Researcher: The target is ribosome-binding factor A: MATTRRQKRIGELLKEELGILLLREARDPRLVGVTVTEVEISPDLGHARVFISLIGDEAERAGALEALDHASGFLRRQLAGRLDLRRVPRLSFHFDESMERGQRILSILHQIEQAHEDEET

The starting binder is this nanobody, with each chain numbered sequentially: QVKLEESGGGLVQAGGSLRLSCAASGSTISNYRMGWFRQAPGKEREFVADIPPYGDGAYYADSVKGRFTIYRDNYKNTVYLQMNSLKPEDTAVYYCNADDWDNNEEYWGQGTQVTVSS

Modeller: All structures and binding effects here are model predictions, so experiments might show something different.

Researcher: The binder's Asn97, in CDR3, hydrogen-bonds to target Arg90. How would you characterise the effect of Asn97Asp?

Modeller: Favourable: predicted binding improves, and this becomes the template, the design that trials build on. Asp97 forms a salt bridge with Arg90. That charge pairing probably outweighs the loss of a hydrogen bond between binder Trp101 and the backbone of target Val88.

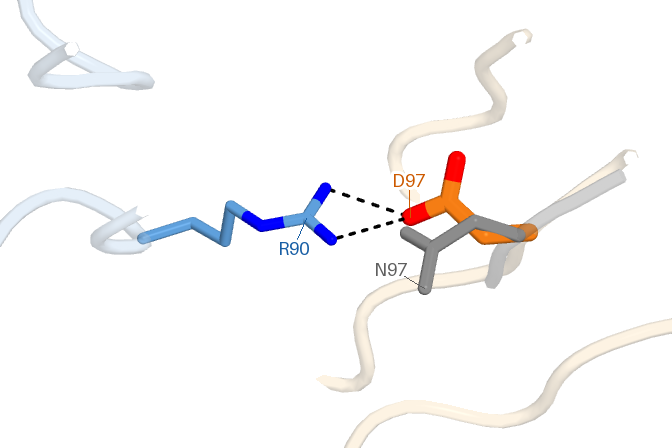
Asn97Asp beside target Arg90, with the old side chain gray, the new one orange and the target blue. Dashes in these pictures mark polar contacts in a single prediction; the text counts only contacts that most of the models share.

Researcher: Trp101, in CDR3, rests against target Gly46 and Arg87. Is Trp101Leu an upgrade?

Modeller: More of a predicted sidegrade, so the template stays. Leucine touches target Pro89 instead, perhaps exchanging one modest contact for another.

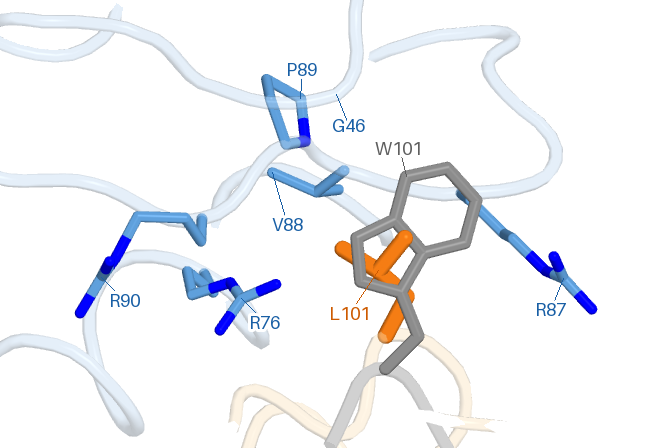
Trp101Leu with target Gly46, Arg87, Pro89 and nearby residues.

Researcher: Asn104, in CDR3, lies against target Arg76. Would Asn104Gln make a stronger or weaker binder?

Modeller: Neither; predicted binding is comparable, and the mutation is left out. Glutamine also lies against Arg76, so a longer amide seems to add nothing.

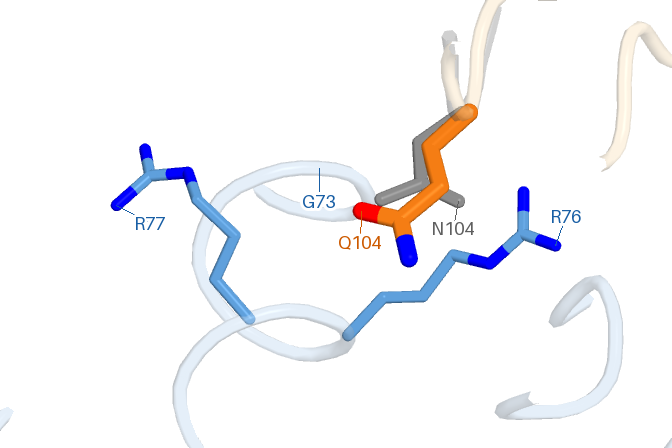
Asn104Gln with target Gly73, Arg76 and Arg77.

Researcher: Pro52, in CDR2, sits against target Asp44. Suppose Pro52Ala were present. Would this be a poorer binder?

Modeller: Yes, a poorer one in the prediction, so proline stays. Alanine only grazes Asp44, although binder Arg33 gains a hydrogen bond to the backbone of target Gly46. The proline ring may supply both contact and loop rigidity.

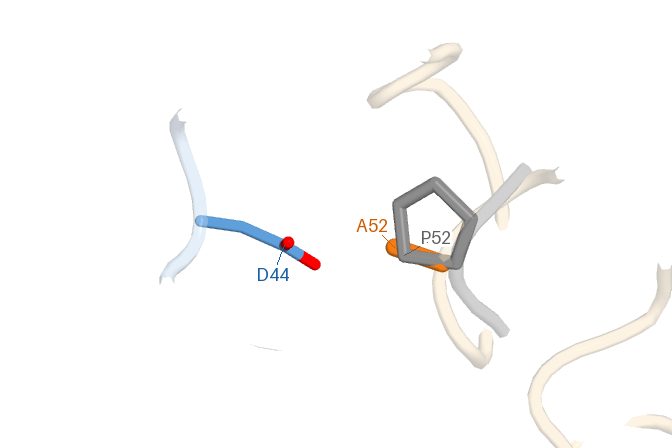
Pro52Ala beside target Asp44.

Researcher: The binder's Asp97 pairs with target Arg90. Does Asp97Val reduce the hold on the target?

Modeller: Yes, the predicted hold is greatly reduced, and Asp97 stays. No reliable bound arrangement emerges. Valine can offer Arg90 neither aspartate's charge nor asparagine's hydrogen bond, which is the likely cause.

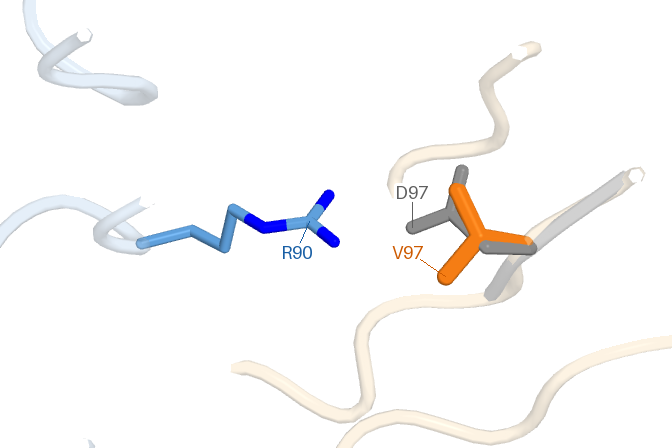
Asp97Val laid onto the earlier design's pose, beside target Arg90.

Researcher: Tyr59, in CDR2, contacts target Ser42, Pro43 and Arg49, and hydrogen-bonds to that arginine. What is the effect of Tyr59Phe?

Modeller: Unfavourable: modelled binding suffers, so tyrosine stays. Phenylalanine touches target Glu40, Ser42, His47 and Arg49, and binder Asp102 gains a salt bridge with target Arg87. Apparently none of this replaces the hydroxyl's bond to Arg49.

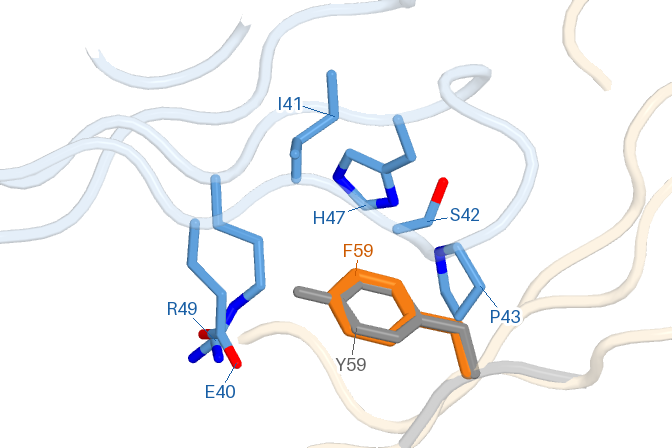
Tyr59Phe with target Glu40, Ser42, Pro43, His47 and Arg49.

Researcher: Asp50, in CDR2, touches target His47 and hydrogen-bonds to it. Is Asp50Trp an upgrade?

Modeller: No, a large predicted downgrade, and the template is unchanged. The variant cannot be placed on the target with confidence. The bulky indole probably breaks the hydrogen bond and crowds the site.

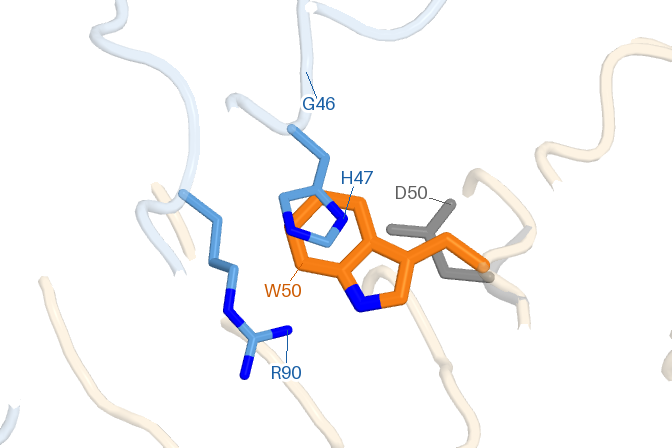
Asp50Trp laid onto the earlier design's pose, with target Gly46, His47 and Arg90.

Researcher: The binder's Trp101 still rests against target Gly46 and Arg87. Would you call Trp101Ser stronger or weaker?

Modeller: Stronger, as predicted, and Ser101 joins the template. Serine only brushes target Arg76 and Arg87, so its contacts don't explain the gain. Since leucine makes no difference, a small polar residue may suit these charged surroundings better than a hydrophobic one.

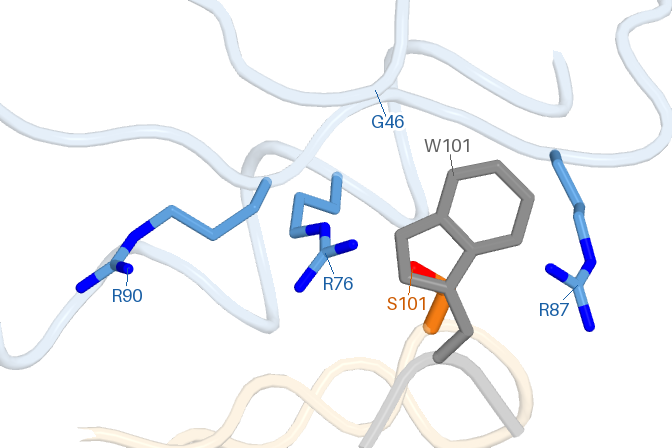
Trp101Ser with target Gly46, Arg76, Arg87 and Arg90.

Researcher: Arg33, in CDR1, forms a salt bridge with target Asp44 and lies along Gly46 and His47. Would Arg33Gln give a poorer binder?

Modeller: Yes, a far poorer one is predicted, so arginine stays. There is no trustworthy structure to inspect, but glutamine is shorter and neutral, and losing the salt bridge is a plausible cause.

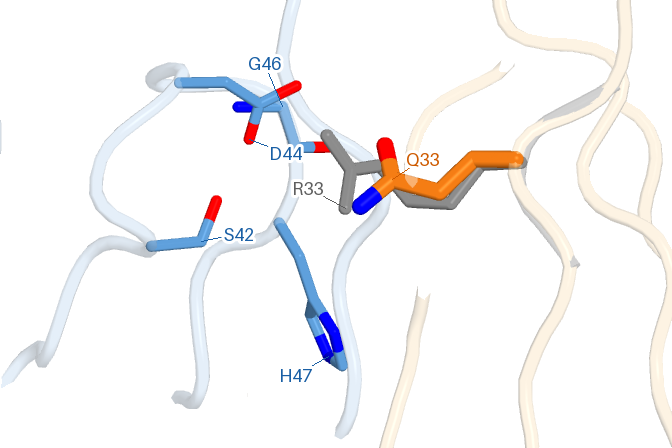
Arg33Gln laid onto the earlier design's pose, with target Ser42, Asp44, Gly46 and His47.

Researcher: The binder's Asp50 hydrogen-bonds to target His47. Does Asp50Ser loosen the hold?

Modeller: Yes, the computed hold is reduced, and Asp50 is kept. Serine also hydrogen-bonds to His47, so the contacts alone don't account for it. A carboxylate may be the better partner, with serine a partial substitute and tryptophan a misfit.

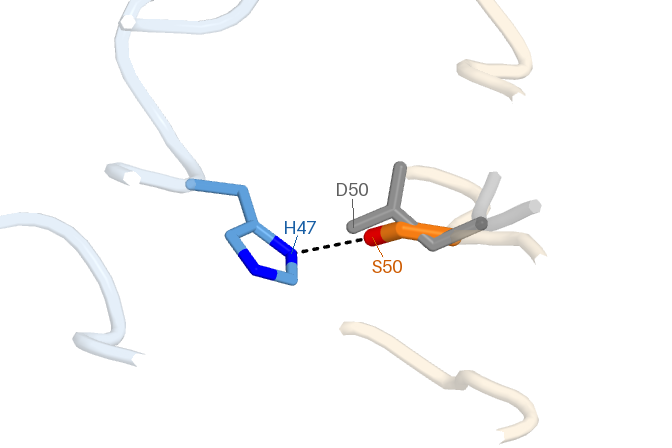
Asp50Ser beside target His47.

Researcher: With Ser101 in the template, binder Tyr59 still touches target Ser42 and Pro43 and bonds to Arg49. How does Tyr59Phe affect binding in this setting?

Modeller: Unfavourably again: predicted binding suffers, and tyrosine stays. The ring keeps all three neighbours and adds target Glu40 and His47, but makes no hydrogen bond. The same result on two templates suggests that the hydroxyl matters.

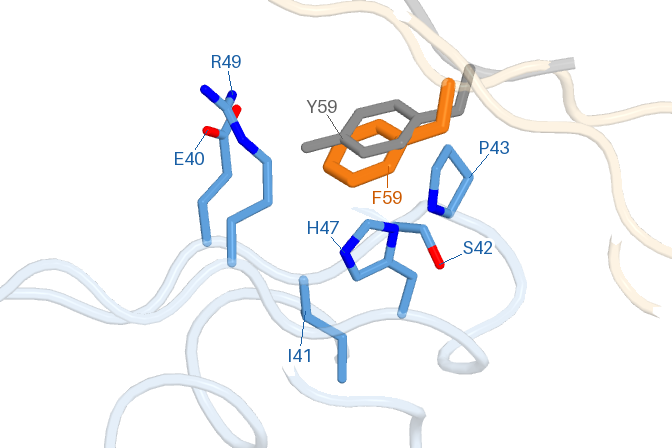
Tyr59Phe among target Glu40, Ser42, Pro43, His47 and Arg49.

Researcher: Asp102, in CDR3, has a salt bridge with target Arg87 in this template. Is Asp102Glu an upgrade?

Modeller: No, it is modelled as a sidegrade, so Asp102 remains. Glutamate finds no consistent contact with the target, suggesting that this bridge contributes little.

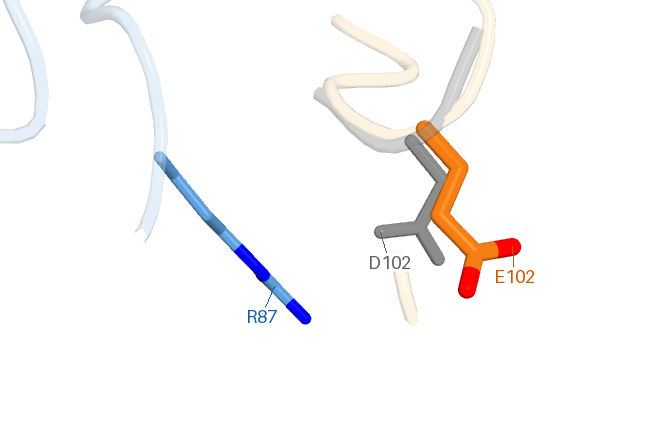
Asp102Glu beside target Arg87.

Researcher: Back at binder Arg33, which pairs with target Asp44 and touches Gly46 and His47, would Arg33Tyr be stronger or weaker?

Modeller: Much weaker by prediction, and it is not adopted. No dependable binding position appears. An aromatic ring and hydroxyl seemingly cannot stand in for the positive charge.

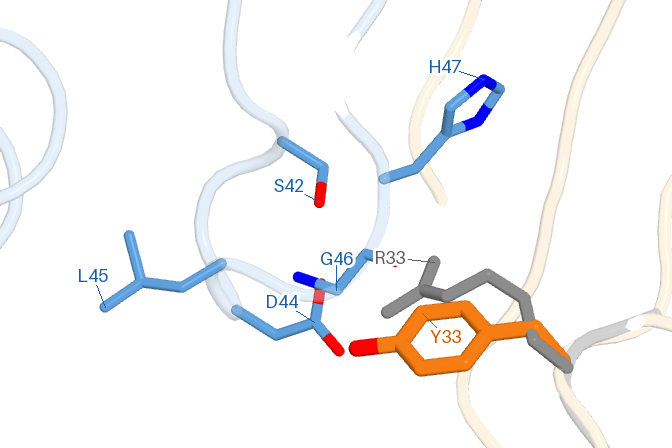
Arg33Tyr laid onto the earlier design's pose, with target Ser42, Asp44, Leu45, Gly46 and His47.

Researcher: Suppose Arg33Ile replaced that same partner of target Asp44. Would the binder be poorer?

Modeller: Yes, it is expected to be far poorer, so Arg33 stays. The bound arrangement is again uncertain. Amide, aromatic and aliphatic replacements all fare badly, which points to a need for arginine's charge and reach.

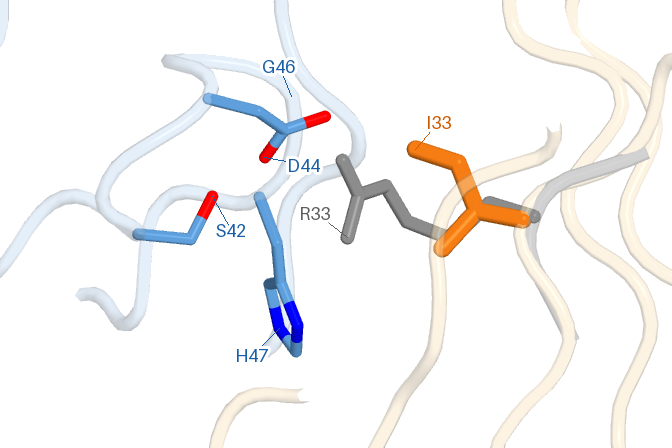
Arg33Ile laid onto the earlier design's pose, with target Ser42, Asp44, Gly46 and His47.

Researcher: Glu106, in CDR3, forms salt bridges with target Arg76 and Arg90. Does Glu106Leu reduce the hold?

Modeller: No, the predicted hold is about the same, and the template keeps glutamate. Leucine preserves the packing against Arg90, while the bridges go, as does binder Asn104's hydrogen bond to Arg76. Other acidic CDR3 residues may satisfy these arginines well enough.

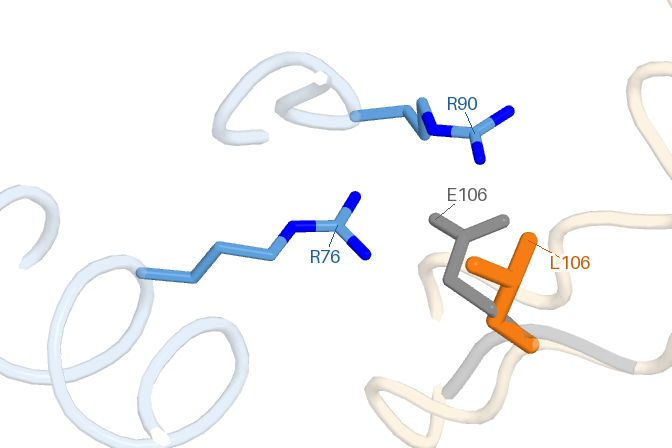
Glu106Leu with target Arg76 and Arg90.

Researcher: In the template, binder Asn104 touches target Arg76 and hydrogen-bonds to it. How would you characterise Asn104Tyr?

Modeller: Favourable: computed binding improves, and the mutation is carried forward. Tyrosine gives up the hydrogen bond but spreads across target Arg76, Arg77 and Val88. Its ring probably covers valine and arginine surfaces that neither asparagine nor glutamine can span.

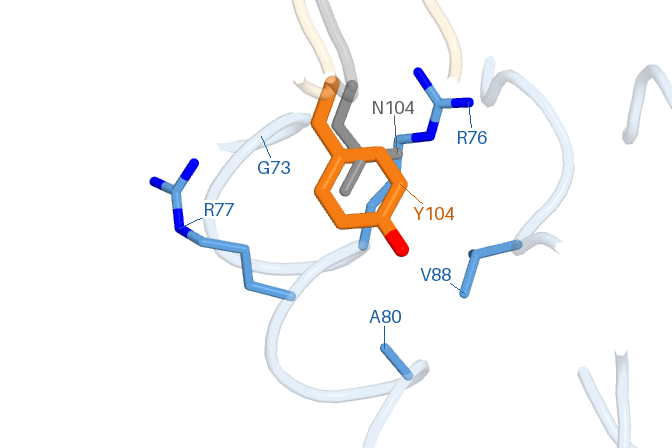
Asn104Tyr with target Gly73, Arg76, Arg77, Ala80 and Val88.

Researcher: Which design is best overall?

Modeller: Asn97Asp/Trp101Ser/Asn104Tyr, which has a confidently modelled interface and is predicted to bind far better than the start: QVKLEESGGGLVQAGGSLRLSCAASGSTISNYRMGWFRQAPGKEREFVADIPPYGDGAYYADSVKGRFTIYRDNYKNTVYLQMNSLKPEDTAVYYCDADDSDNYEEYWGQGTQVTVSS

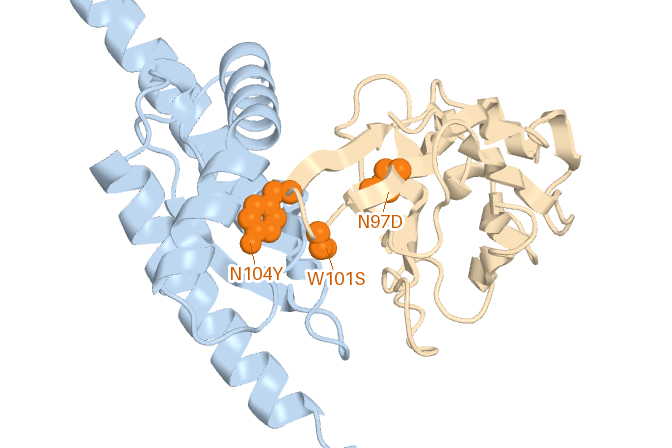
The final complex, with the target pale blue, the binder pale orange and the Asn97Asp/Trp101Ser/Asn104Tyr side chains as orange spheres.

Researcher: What does this target want from a binder?

Modeller: The predictions favour two charge pairs: binder Arg33 with target Asp44, and binder Asp97 with target Arg90. In CDR2 they favour Asp50 bonding to target His47, Pro52 against target Asp44, and Tyr59 offering its hydroxyl to target Arg49.

In CDR3 they prefer tyrosine at 104, across target Arg76, Arg77 and Val88, and a small polar serine at 101, which hydrogen-bonds to Arg76 in the final model. The salt bridges from binder positions 102 and 106 each appear dispensable. Binder Asp99 pairs with target Arg76, and framework Phe37, Glu44, Arg45 and Phe47 also contact the target, but no trial tests their importance.

The predictions argue most strongly against a neutral residue at binder position 33, a hydrophobic one at 97 and a bulky one at 50. They also discourage shrinking residue 50 or 52, or removing the hydroxyl at 59.